One histidine marks out this site: it lies in a surface loop beside a tyrosine, and a strand carrying a cysteine and an isoleucine continues from it. It belongs to the head decoration protein from Gammaproteobacteria, the target here, and the binder is an antibody Fv. No binder described below was made or tested; structures and outcomes alike are computed. Residues are numbered sequentially along each chain, binder residues carry the prefix VH or VL, and all others belong to the target.

Target sequence: MPVLEEGKNLNDVLLYEGPNAISRSNIALNETELGTVVNSAGNKVKVDGTETPAGIVVGKDMVVDYHCIVSKKNLVWPATMSQQNIDTTLSKLSTMGIKAR

Starting design, VH then VL: VH: EVQLQESGPSLVKPSQTLSLTCSVTGDPSSIKILSWIRKFPGNKLEYMGYIHKNGNTYYHPSLKSRISITRDTSKNQYYLQLNSVTTEDTATYYCARDRPEYWGQGTSVTVSS VL: DIVLTQSPATLSVTPGDSVSLSCRASQSVHHFFHWYQQKSHESPRLLIKYASFLESGIPSRFSGSGSGTDFTLSINSVETEDFGMYFCQQSFTPLTTFGGGTKLEIK

A model of the two together, with the target as the first chain:
């Protein structure tokens, strides 16, 4: 019987968030896995690195998009996304005030 | 594009209440927090407080007994009240959105008899 | 409160000089640190956000560096429109605080 891999908890993804929920926004999401980097449609960002992400999934219909620190290794990307395009997208997150560490 | 414009009296007498308005044009729904910041003579900046999109407020501890930050979403306006002013409240007052801040034009207020 | 100490208080330069402005925080603010320019009779203008990211519309001669407690704003080849006040800010805590400013003036 395979043991299901334990999913991440929120503290694995969100290392720091601003007070009074200033880091969070509600958006409609098609993704449920914590740490998924999403676009404004609630889907994973495109693999070509051209999108500015809308945020990172932290709950049901909830992202962080502002004033936070997240775990780089616990972010979820499209399976075929190149490391170069991931790095480009990480840079865009940094300009939004989302530091991946 | 969001634009911020402060308005209110330029002269207030000691012991009175200073009341300022921040009028927002463009896309006011994009604002996560609206802050009031003042600049004293001598170029010292002091953060006074904010109101968050969810309605929660934060006030500078030295001001919280006499400050109120409120809003009227139907008018796209935000308000600062500062009670019991003294000459030491003489400053240029700014409203600003989000963090890091994008500032309004500022309005100069003198507290004098 | 997190105290930000800017140095020098005044920096006198000739256009074309390259300069660095320093700001030190009394405790770590990570990357939640920003630089503003304020010219006479104007509102503060955001230059650098999150320590190192140049705000849209700001000339590329401006750059920022640092993290934690020690931050630097650099201006490569100062132009005449660059003279004025420069403020640092930390936004890590709910009570955001500002440095005392550095005046950049013509020598």
């Amino acid at each position: 019987m395979p043991v299901l891999e334990e999913g991440k908890n929120l503290n694995d993804v969100l290392l720091y968030e601003g007070p009074n929920a200033i880091s969070r926004s509600n958006i409609a999401l098609n993704e449920t896995e914590l740490g998924t980097v999403v676009n404004s449609a609630g889907n994973k960002v495109k693999v070509d690195g051209t999108e500015t992400p809308a945020g990172i999934v932290v709950g049901k219909d909830m992202v962080v998009d502002y004033h936070c620190i997240v775990s780089k290794k616990n972010l979820v990307w499209p399976a075929t996304m190149s490391q170069q395009n991931i790095d480009t997208t990480l840079s865009k997150l940094s300009t939004m005030g989302i530091k991946a560490r | 594009e969001v634009q911020l414009q402060e308005s209110g009296p330029s002269l207030v007498k000691p012991s009175q209440t200073l009341s300022l308005t921040c009028s927002v044009t463009g896309d006011p729904s994009s604002i996560k927090i609206l802050s009031w910041i003042r600049k004293f003579p001598g170029n010292k900046l002091e953060y006074m407080g904010y109101i968050h999109k969810n309605g929660n407020t934060y006030y500078h501890p030295s001001l919280k007994s006499r400050i109120s930050i409120t809003r009227d979403t139907s008018k796209n306006q935000y308000y600062l009240q500062l009670n019991s002013v003294t000459t030491e409240d003489t400053a240029t007052y700014y409203c600003a959105r989000d963090r890091p801040e994008y500032w309004g034009q500022g309005t100069s207020v003198t507290v004098s008899s | 409160d997190i105290v930000l100490t800017q140095s020098p208080a005044t920096l006198s330069v000739t256009p074309g000089d390259s300069v660095s402005l320093s700001c030190r925080a009394s405790q770590s603010v990570h990357h939640f640190f920003h630089w503003y320019q304020q010219k006479s009779h104007e509102s503060p203008r955001l230059l650098i956000k999150y320590a190192s990211f140049l705000e849209s519309g700001i000339p590329s001669r401006f750059s920022g560096s640092g993290s934690g407690t020690d931050f630097t704003l650099s201006i490569n080849s100062v132009e005449t429109e660059d003279f004025g006040m420069y403020f640092c800010q930390q936004s890590f805590t709910p009570l955001t605080t500002f440095g005392g400013g550095t005046k950049l003036e013509i020598k």

The histidine is H67. In the starting design, VL F32 packed against it and against Y16, C68 and I69, while VL S91 made a backbone hydrogen bond to it. On the heavy-chain side, VH K32 formed a salt bridge with D65, and the basic residues K99 and R101 lay near the first light-chain loop. Each round below was compared with the best design so far.

The first round combined VH K32H, VL F32R and VL F92K. Predicted affinity was much lower, and the starting design was kept. VH K32, in CDR-H1, had bonded to the backbone of I22 and R24 and to S25, as well as pairing with D65; VL F92, in CDR-L3, had packed on Y16. The new side chains had no reliable modelled placement, so their contacts cannot be described. Putting two charged residues where aromatic ones had packed may have been costly, but the three effects cannot be separated.

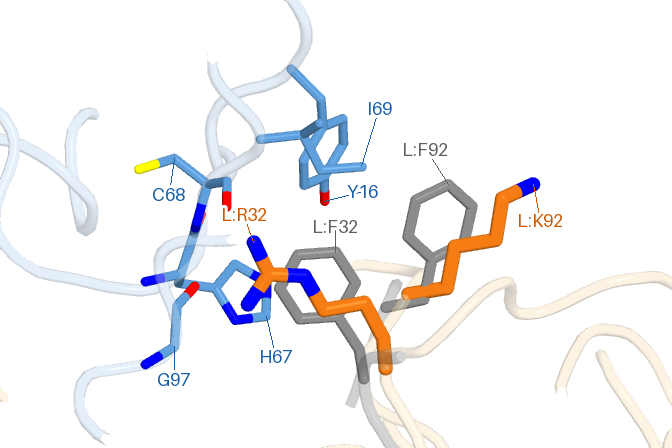
VL F32R and F92K laid onto the earlier design's pose, with old side chains in gray, new ones in orange and target residues Y16, H67, C68, I69 and G97 in blue. The close-ups each come from a single predicted structure, whose polar contacts are dashed; a bond that most other predictions lack is treated as absent in the text.

Next came VL F32S/Y50V/S91F, which was strongly disfavored by the calculation, so the starting design stayed in place. VL Y50, in CDR-L2, had packed on T95, M96 and G97. Again the replacements could not be placed with confidence. A likely factor is the loss of aromatic surface at VL 32 and 50, though the larger residue at VL 91 may also have contributed.

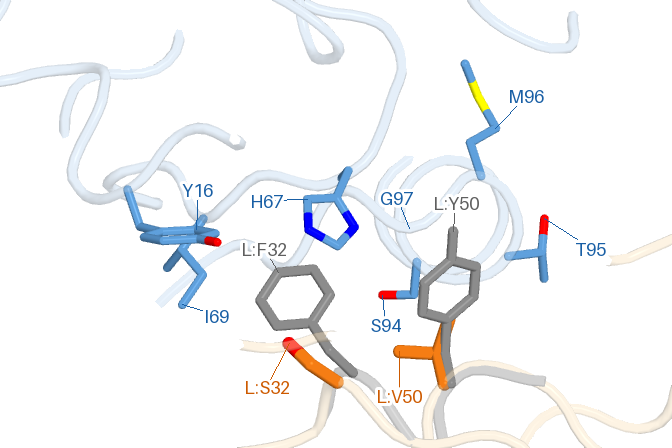
VL F32S and Y50V laid onto the earlier design's pose, with target residues Y16, H67, I69, S94, T95, M96 and G97.

The third round joined VH K32L to VL F32H and VL K49Q. The combination was predicted to be highly deleterious and was not carried forward. VL K49, a framework residue, had bonded to the backbone of T95 and packed on it. No trustworthy contacts were modelled for the new residues. Leucine has no charge with which to answer D65, which may explain part of the loss.

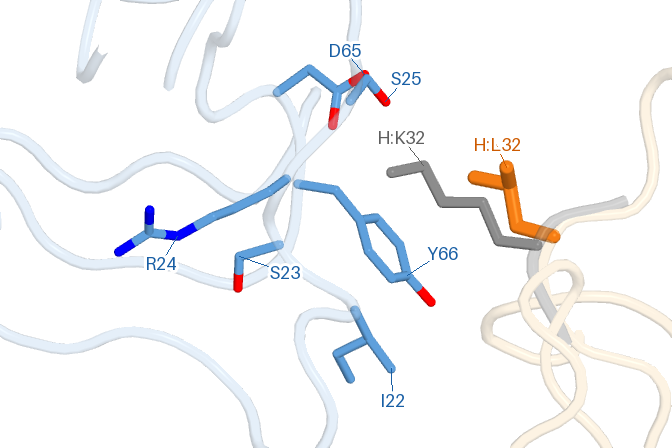
VH K32L laid onto the earlier design's pose, with target residues I22, S23, R24, S25, D65 and Y66.

VH Y50F was then combined with VL F32S and VL F92Y. Predicted affinity fell sharply, leaving the starting design as the reference. VH Y50, in CDR-H2, had made a hydrogen bond to N20, which phenylalanine's side chain cannot replace. Serine at VL 32 is also far smaller than the phenylalanine it replaced. The uncertain pose does not show which change mattered most.

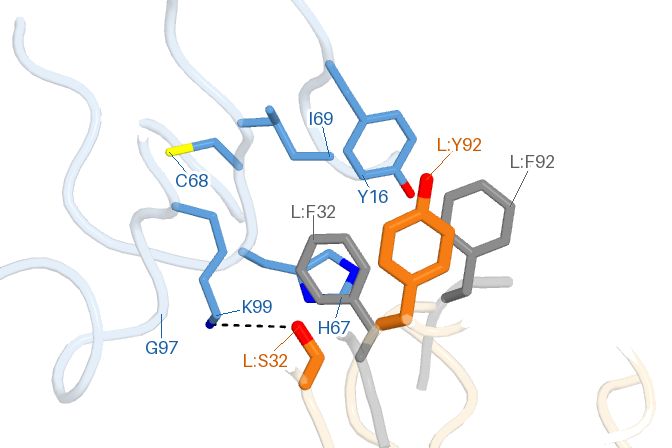
VL F32S and F92Y, with target residues Y16, H67, C68, I69, G97 and K99.

The mutations VH K32R/H52L and VL H30D followed as a set. This set was favored by the calculation, with higher predicted affinity, and became the best design so far. VH R32 kept the salt bridge with D65 and the bond to the backbone of I22, and packed on I22 and Y66, though the earlier bonds to R24 and S25 were gone. VH 52, in CDR-H2, moved its packing from I22 to N20. In CDR-L1, VL D30 exchanged packing on I69 for a salt bridge with R101. VH I33 gained packing on I22, while VL K49 lost its packing on T95. The new pairing of opposite charges at R101 is a plausible contributor, but the gain belongs to the set.

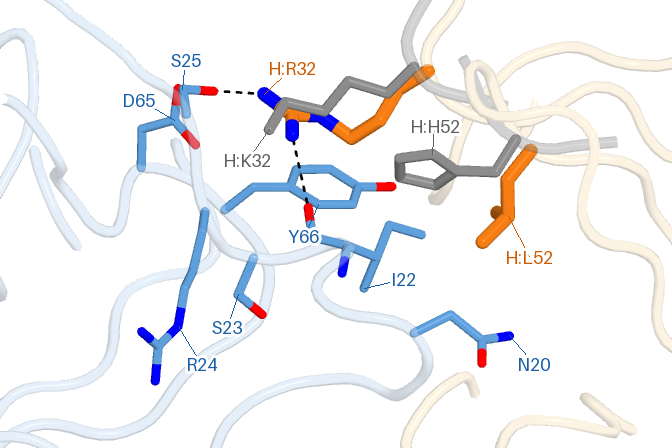
VH K32R and H52L, with target residues N20, I22, S23, R24, S25, D65 and Y66.

On that background, VH I33Y/VL K49H/F92S was predicted to be deleterious, and the set was dropped. VH Y33 still packed on I22, and VL H49 now packed on T95. VL S92 retained the backbone hydrogen bond to Y16 but lost the aromatic packing there. Elsewhere VH R32 stopped packing on I22, while VL H31 gained contacts with I69 and the backbone of G97, and VL Y50 gained a bond to H67. The lost aromatic surface at VL 92 may have outweighed those gains.

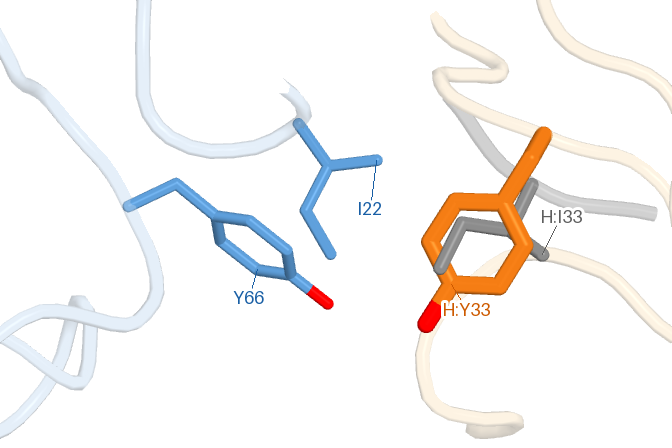
VH I33Y, with target residues I22 and Y66.

VL Y50Q was tested alone. Predicted affinity was lower, so tyrosine remained. By this stage VL Y50 packed on M96 and G97; glutamine kept only the contact with G97. Its smaller, non-aromatic side chain probably covered this patch less well.

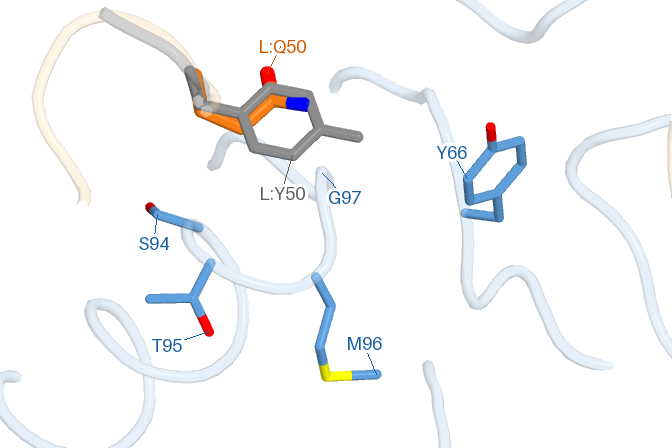
VL Y50Q, with target residues Y66, S94, T95, M96 and G97.

VL S91T, also a single mutation, was predicted to be neutral, and the best design so far kept its serine. This CDR-L3 residue meets H67 through a backbone hydrogen bond, and threonine made the same contact. Because the bond does not come from the side chain, a modest change in side-chain size may matter little.

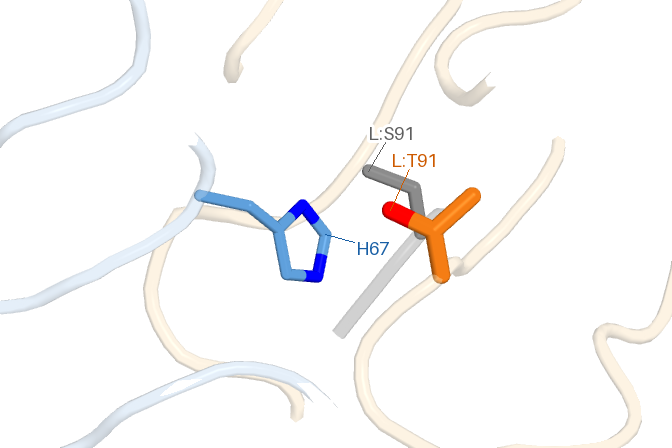
VL S91T, with target residue H67.

The single mutation VL F32Y was disfavored by the calculation, and phenylalanine was retained. Tyrosine still packed on Y16, H67 and I69, and its side chain bonded to the backbone of C68 and G97, but packing on C68 was lost. The added hydrogen bonds did not compensate in the prediction, perhaps because a polar hydroxyl is less suited to this packed position.

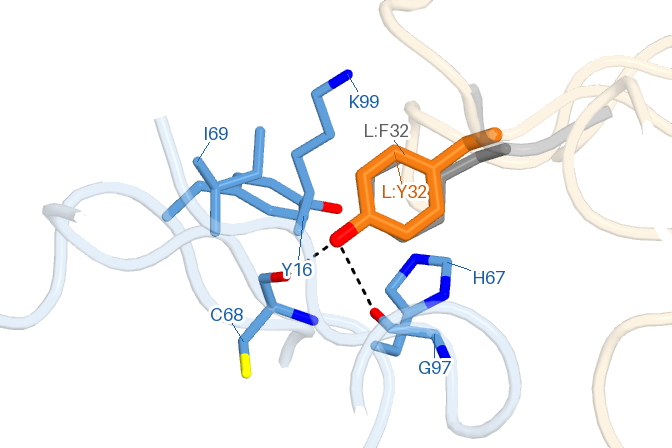
VL F32Y, with target residues Y16, H67, C68, I69, G97 and K99.

VH R99F changed CDR-H3 alone. Its predicted affinity was higher, and it became the best design so far. VH R99 had contacted the target through a backbone hydrogen bond to Y66. Phenylalanine kept that bond and added packing on I22 and H67, so the extra aromatic surface probably accounts for the improvement.

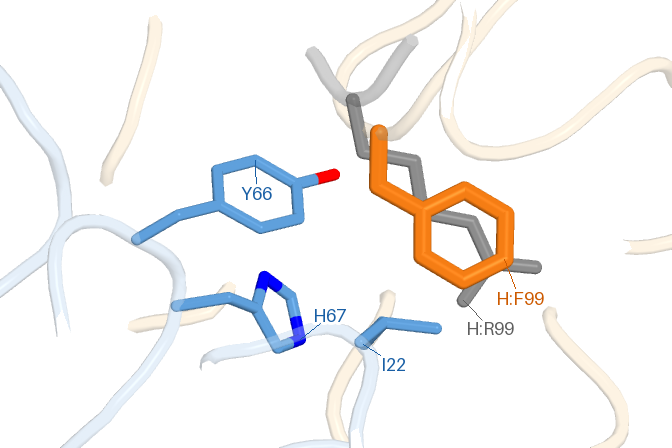
VH R99F, with target residues I22, Y66 and H67.

VH R32L/L52V/D98N came next. The trio was predicted to be highly deleterious and was rejected. VH L32 still packed on Y66 but lost the salt bridge with D65 and the bond to the backbone of I22. VH V52 packed on I22 instead of N20, and VH 98 lay only at the margin of Y66 before and after. Loss of the positive charge at VH 32 is the most visible cause, though it was not isolated.

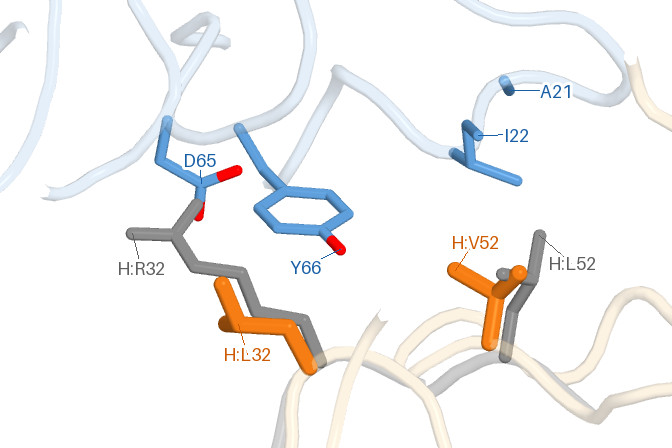
VH R32L and L52V, with the old binder laid onto the new pose and target residues A21, I22, D65 and Y66.

With VH F99L/VL Y50S/F53Y, predicted affinity was again much lower, and the set was discarded. VH L99 kept the backbone bond to Y66 but lost packing on I22 and H67. VL Y50, which now bonded to H67 and packed on G97, gave way to a serine that hardly reached G97. VL Y53, in CDR-L2, packed on S94 and T95 just as phenylalanine had. VL H31 gained packing on I69, while VL D30 lost its salt bridge with K99. The loss of aromatic surface at VH 99 and VL 50 fits the result, without dividing the blame.

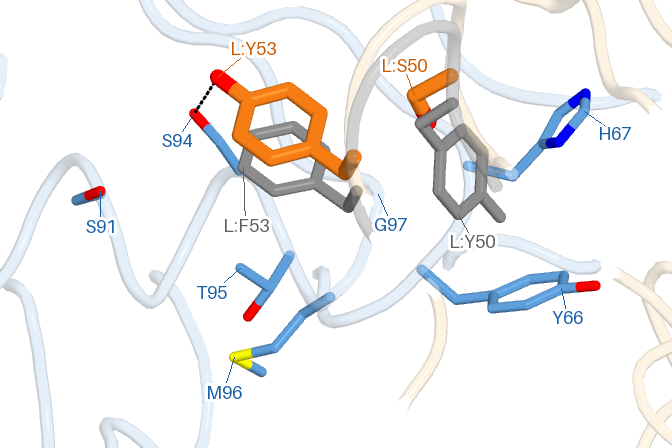
VL Y50S and F53Y, with target residues Y66, H67, S91, S94, T95, M96 and G97.

VL D30G/H31S/F53Y was strongly disfavored by the calculation, leaving the best design so far unchanged. VL D30 had salt bridges with both K99 and R101; glycine had no lasting contact with the target. VL H31 had packed on K99, which serine scarcely met, whereas VL Y53 repeated the old packing on S94 and T95. Removing the negative charge beside two basic residues probably hurt.

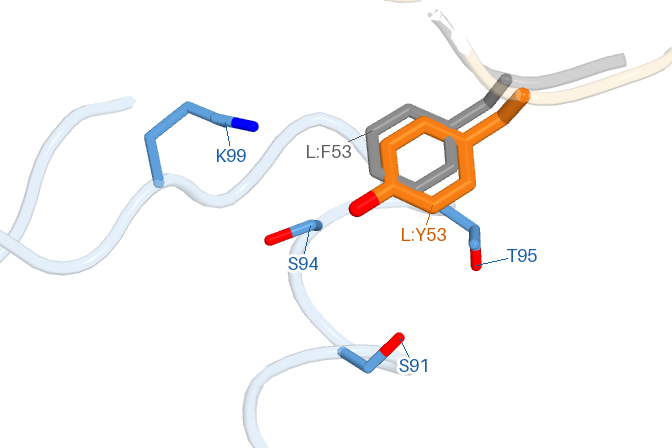
VL F53Y, with target residues S91, S94, T95 and K99.

VH L52H was then joined to VL D30Q and VL Y50L. The combination was predicted to be highly deleterious and went no further. VH H52 packed on I22 rather than N20, and VH R32 gained a bond to the backbone of R24. VL Q30 packed on I69 and bonded to R101, but being neutral it formed no salt bridge. VL L50 kept packing on G97 and lost the bond to H67. The missing charge and missing polar contact may both have counted.

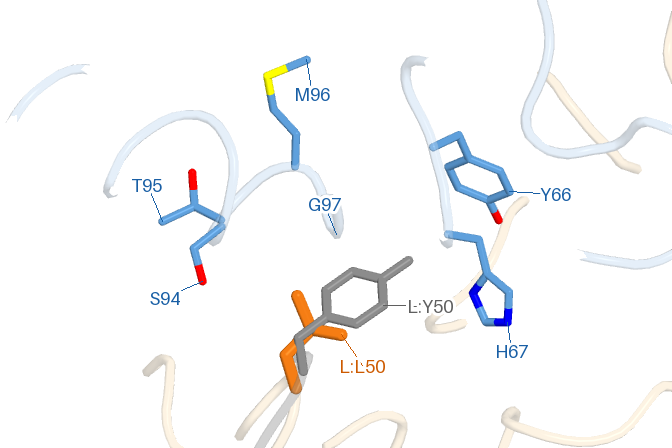
VL Y50L, with target residues Y66, H67, S94, T95, M96 and G97.

VL F32A was made alone, and predicted affinity was much lower; phenylalanine stayed. The model offered no dependable position for alanine. Its small side chain cannot supply the broad surface that had packed on Y16, H67, C68 and I69, a likely reason for the drop.

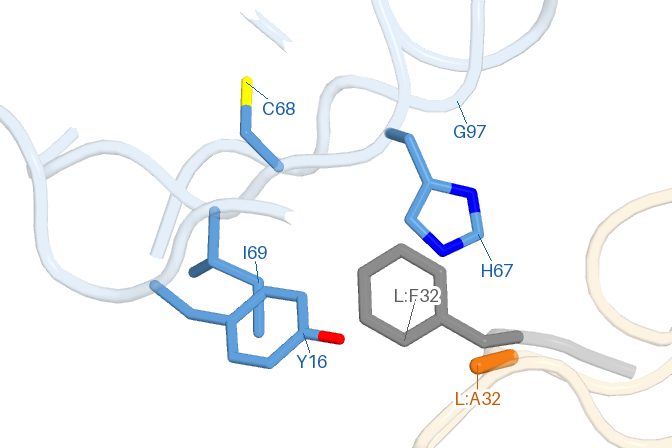
VL F32A laid onto the earlier design's pose, with target residues Y16, H67, C68, I69 and G97.

VL Y50T, another single mutation, was predicted to be highly deleterious, so tyrosine was kept. Threonine only grazed S94 and G97, losing the bond to H67, and VL D30 lost its salt bridge with K99. Threonine is probably too small to replace tyrosine's surface here.

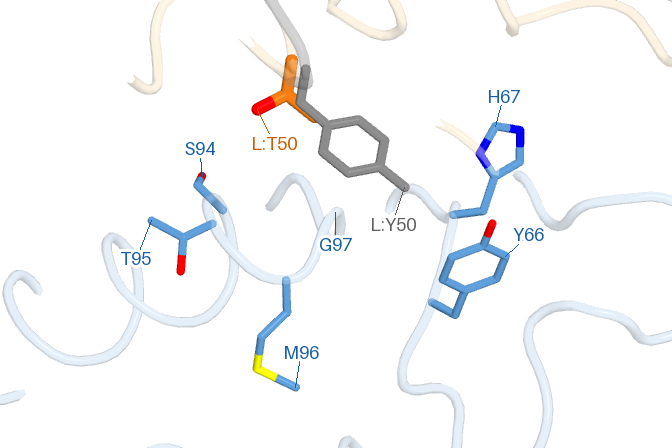
VL Y50T, with target residues Y66, H67, S94, T95, M96 and G97.

The overall best was therefore the starting design with VH K32R/H52L/R99F and VL H30D. Its predicted affinity was far higher than that of the start, and its modelled interface was confident.

Final design, VH then VL: VH: EVQLQESGPSLVKPSQTLSLTCSVTGDPSSIRILSWIRKFPGNKLEYMGYILKNGNTYYHPSLKSRISITRDTSKNQYYLQLNSVTTEDTATYYCARDFPEYWGQGTSVTVSS VL: DIVLTQSPATLSVTPGDSVSLSCRASQSVDHFFHWYQQKSHESPRLLIKYASFLESGIPSRFSGSGSGTDFTLSINSVETEDFGMYFCQQSFTPLTTFGGGTKLEIK

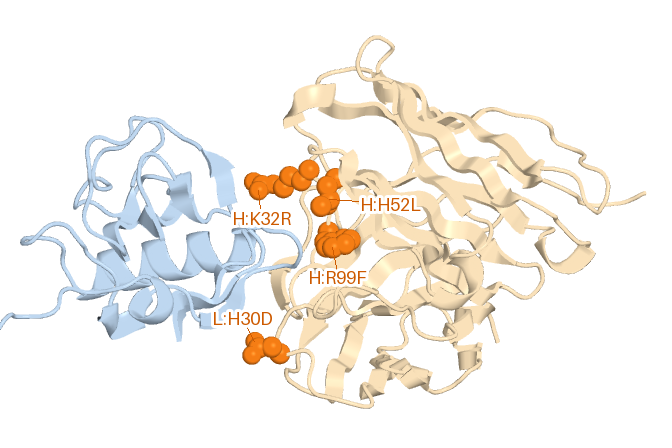
The whole final complex, with the target in pale blue, the binder in pale orange and the side chains that differ from the start as orange spheres.

The predictions favor a binder that places aromatic surface around H67. VL 32 carries the clearest requirement: phenylalanine was preferred to tyrosine and, by a wider margin, to alanine, each tested alone. Serine, histidine and arginine there appeared only in losing sets. VL 50 favors tyrosine, which can both pack and hydrogen-bond; glutamine and threonine were worse on their own, while valine, serine and leucine fared badly in company. At VH 99, phenylalanine improved on arginine by itself, and leucine occurred only in a losing set.

Charge matters at the edges. VH 32 appears to need a positive side chain facing D65: arginine sat in a winning set, while leucine, tried twice, and histidine sat in losing ones. VL 30 appears to suit aspartate, opposite K99 and R101, with glycine and glutamine both found in losing sets. At VL 92, phenylalanine packs on Y16, and lysine, tyrosine and serine all came with losses, though never alone.

Other positions are less settled. VL 91 tolerated threonine, in keeping with its backbone contact to H67. Leucine at VH 52 arrived in a winning set, but its own value is unknown, and tyrosine at VL 53 preserved the contacts without ever being tested alone. For this target, the predictions advise against shrinking the aromatic residues at VL 32 and VL 50, and, less certainly, against neutralizing the charges at VH 32 and VL 30.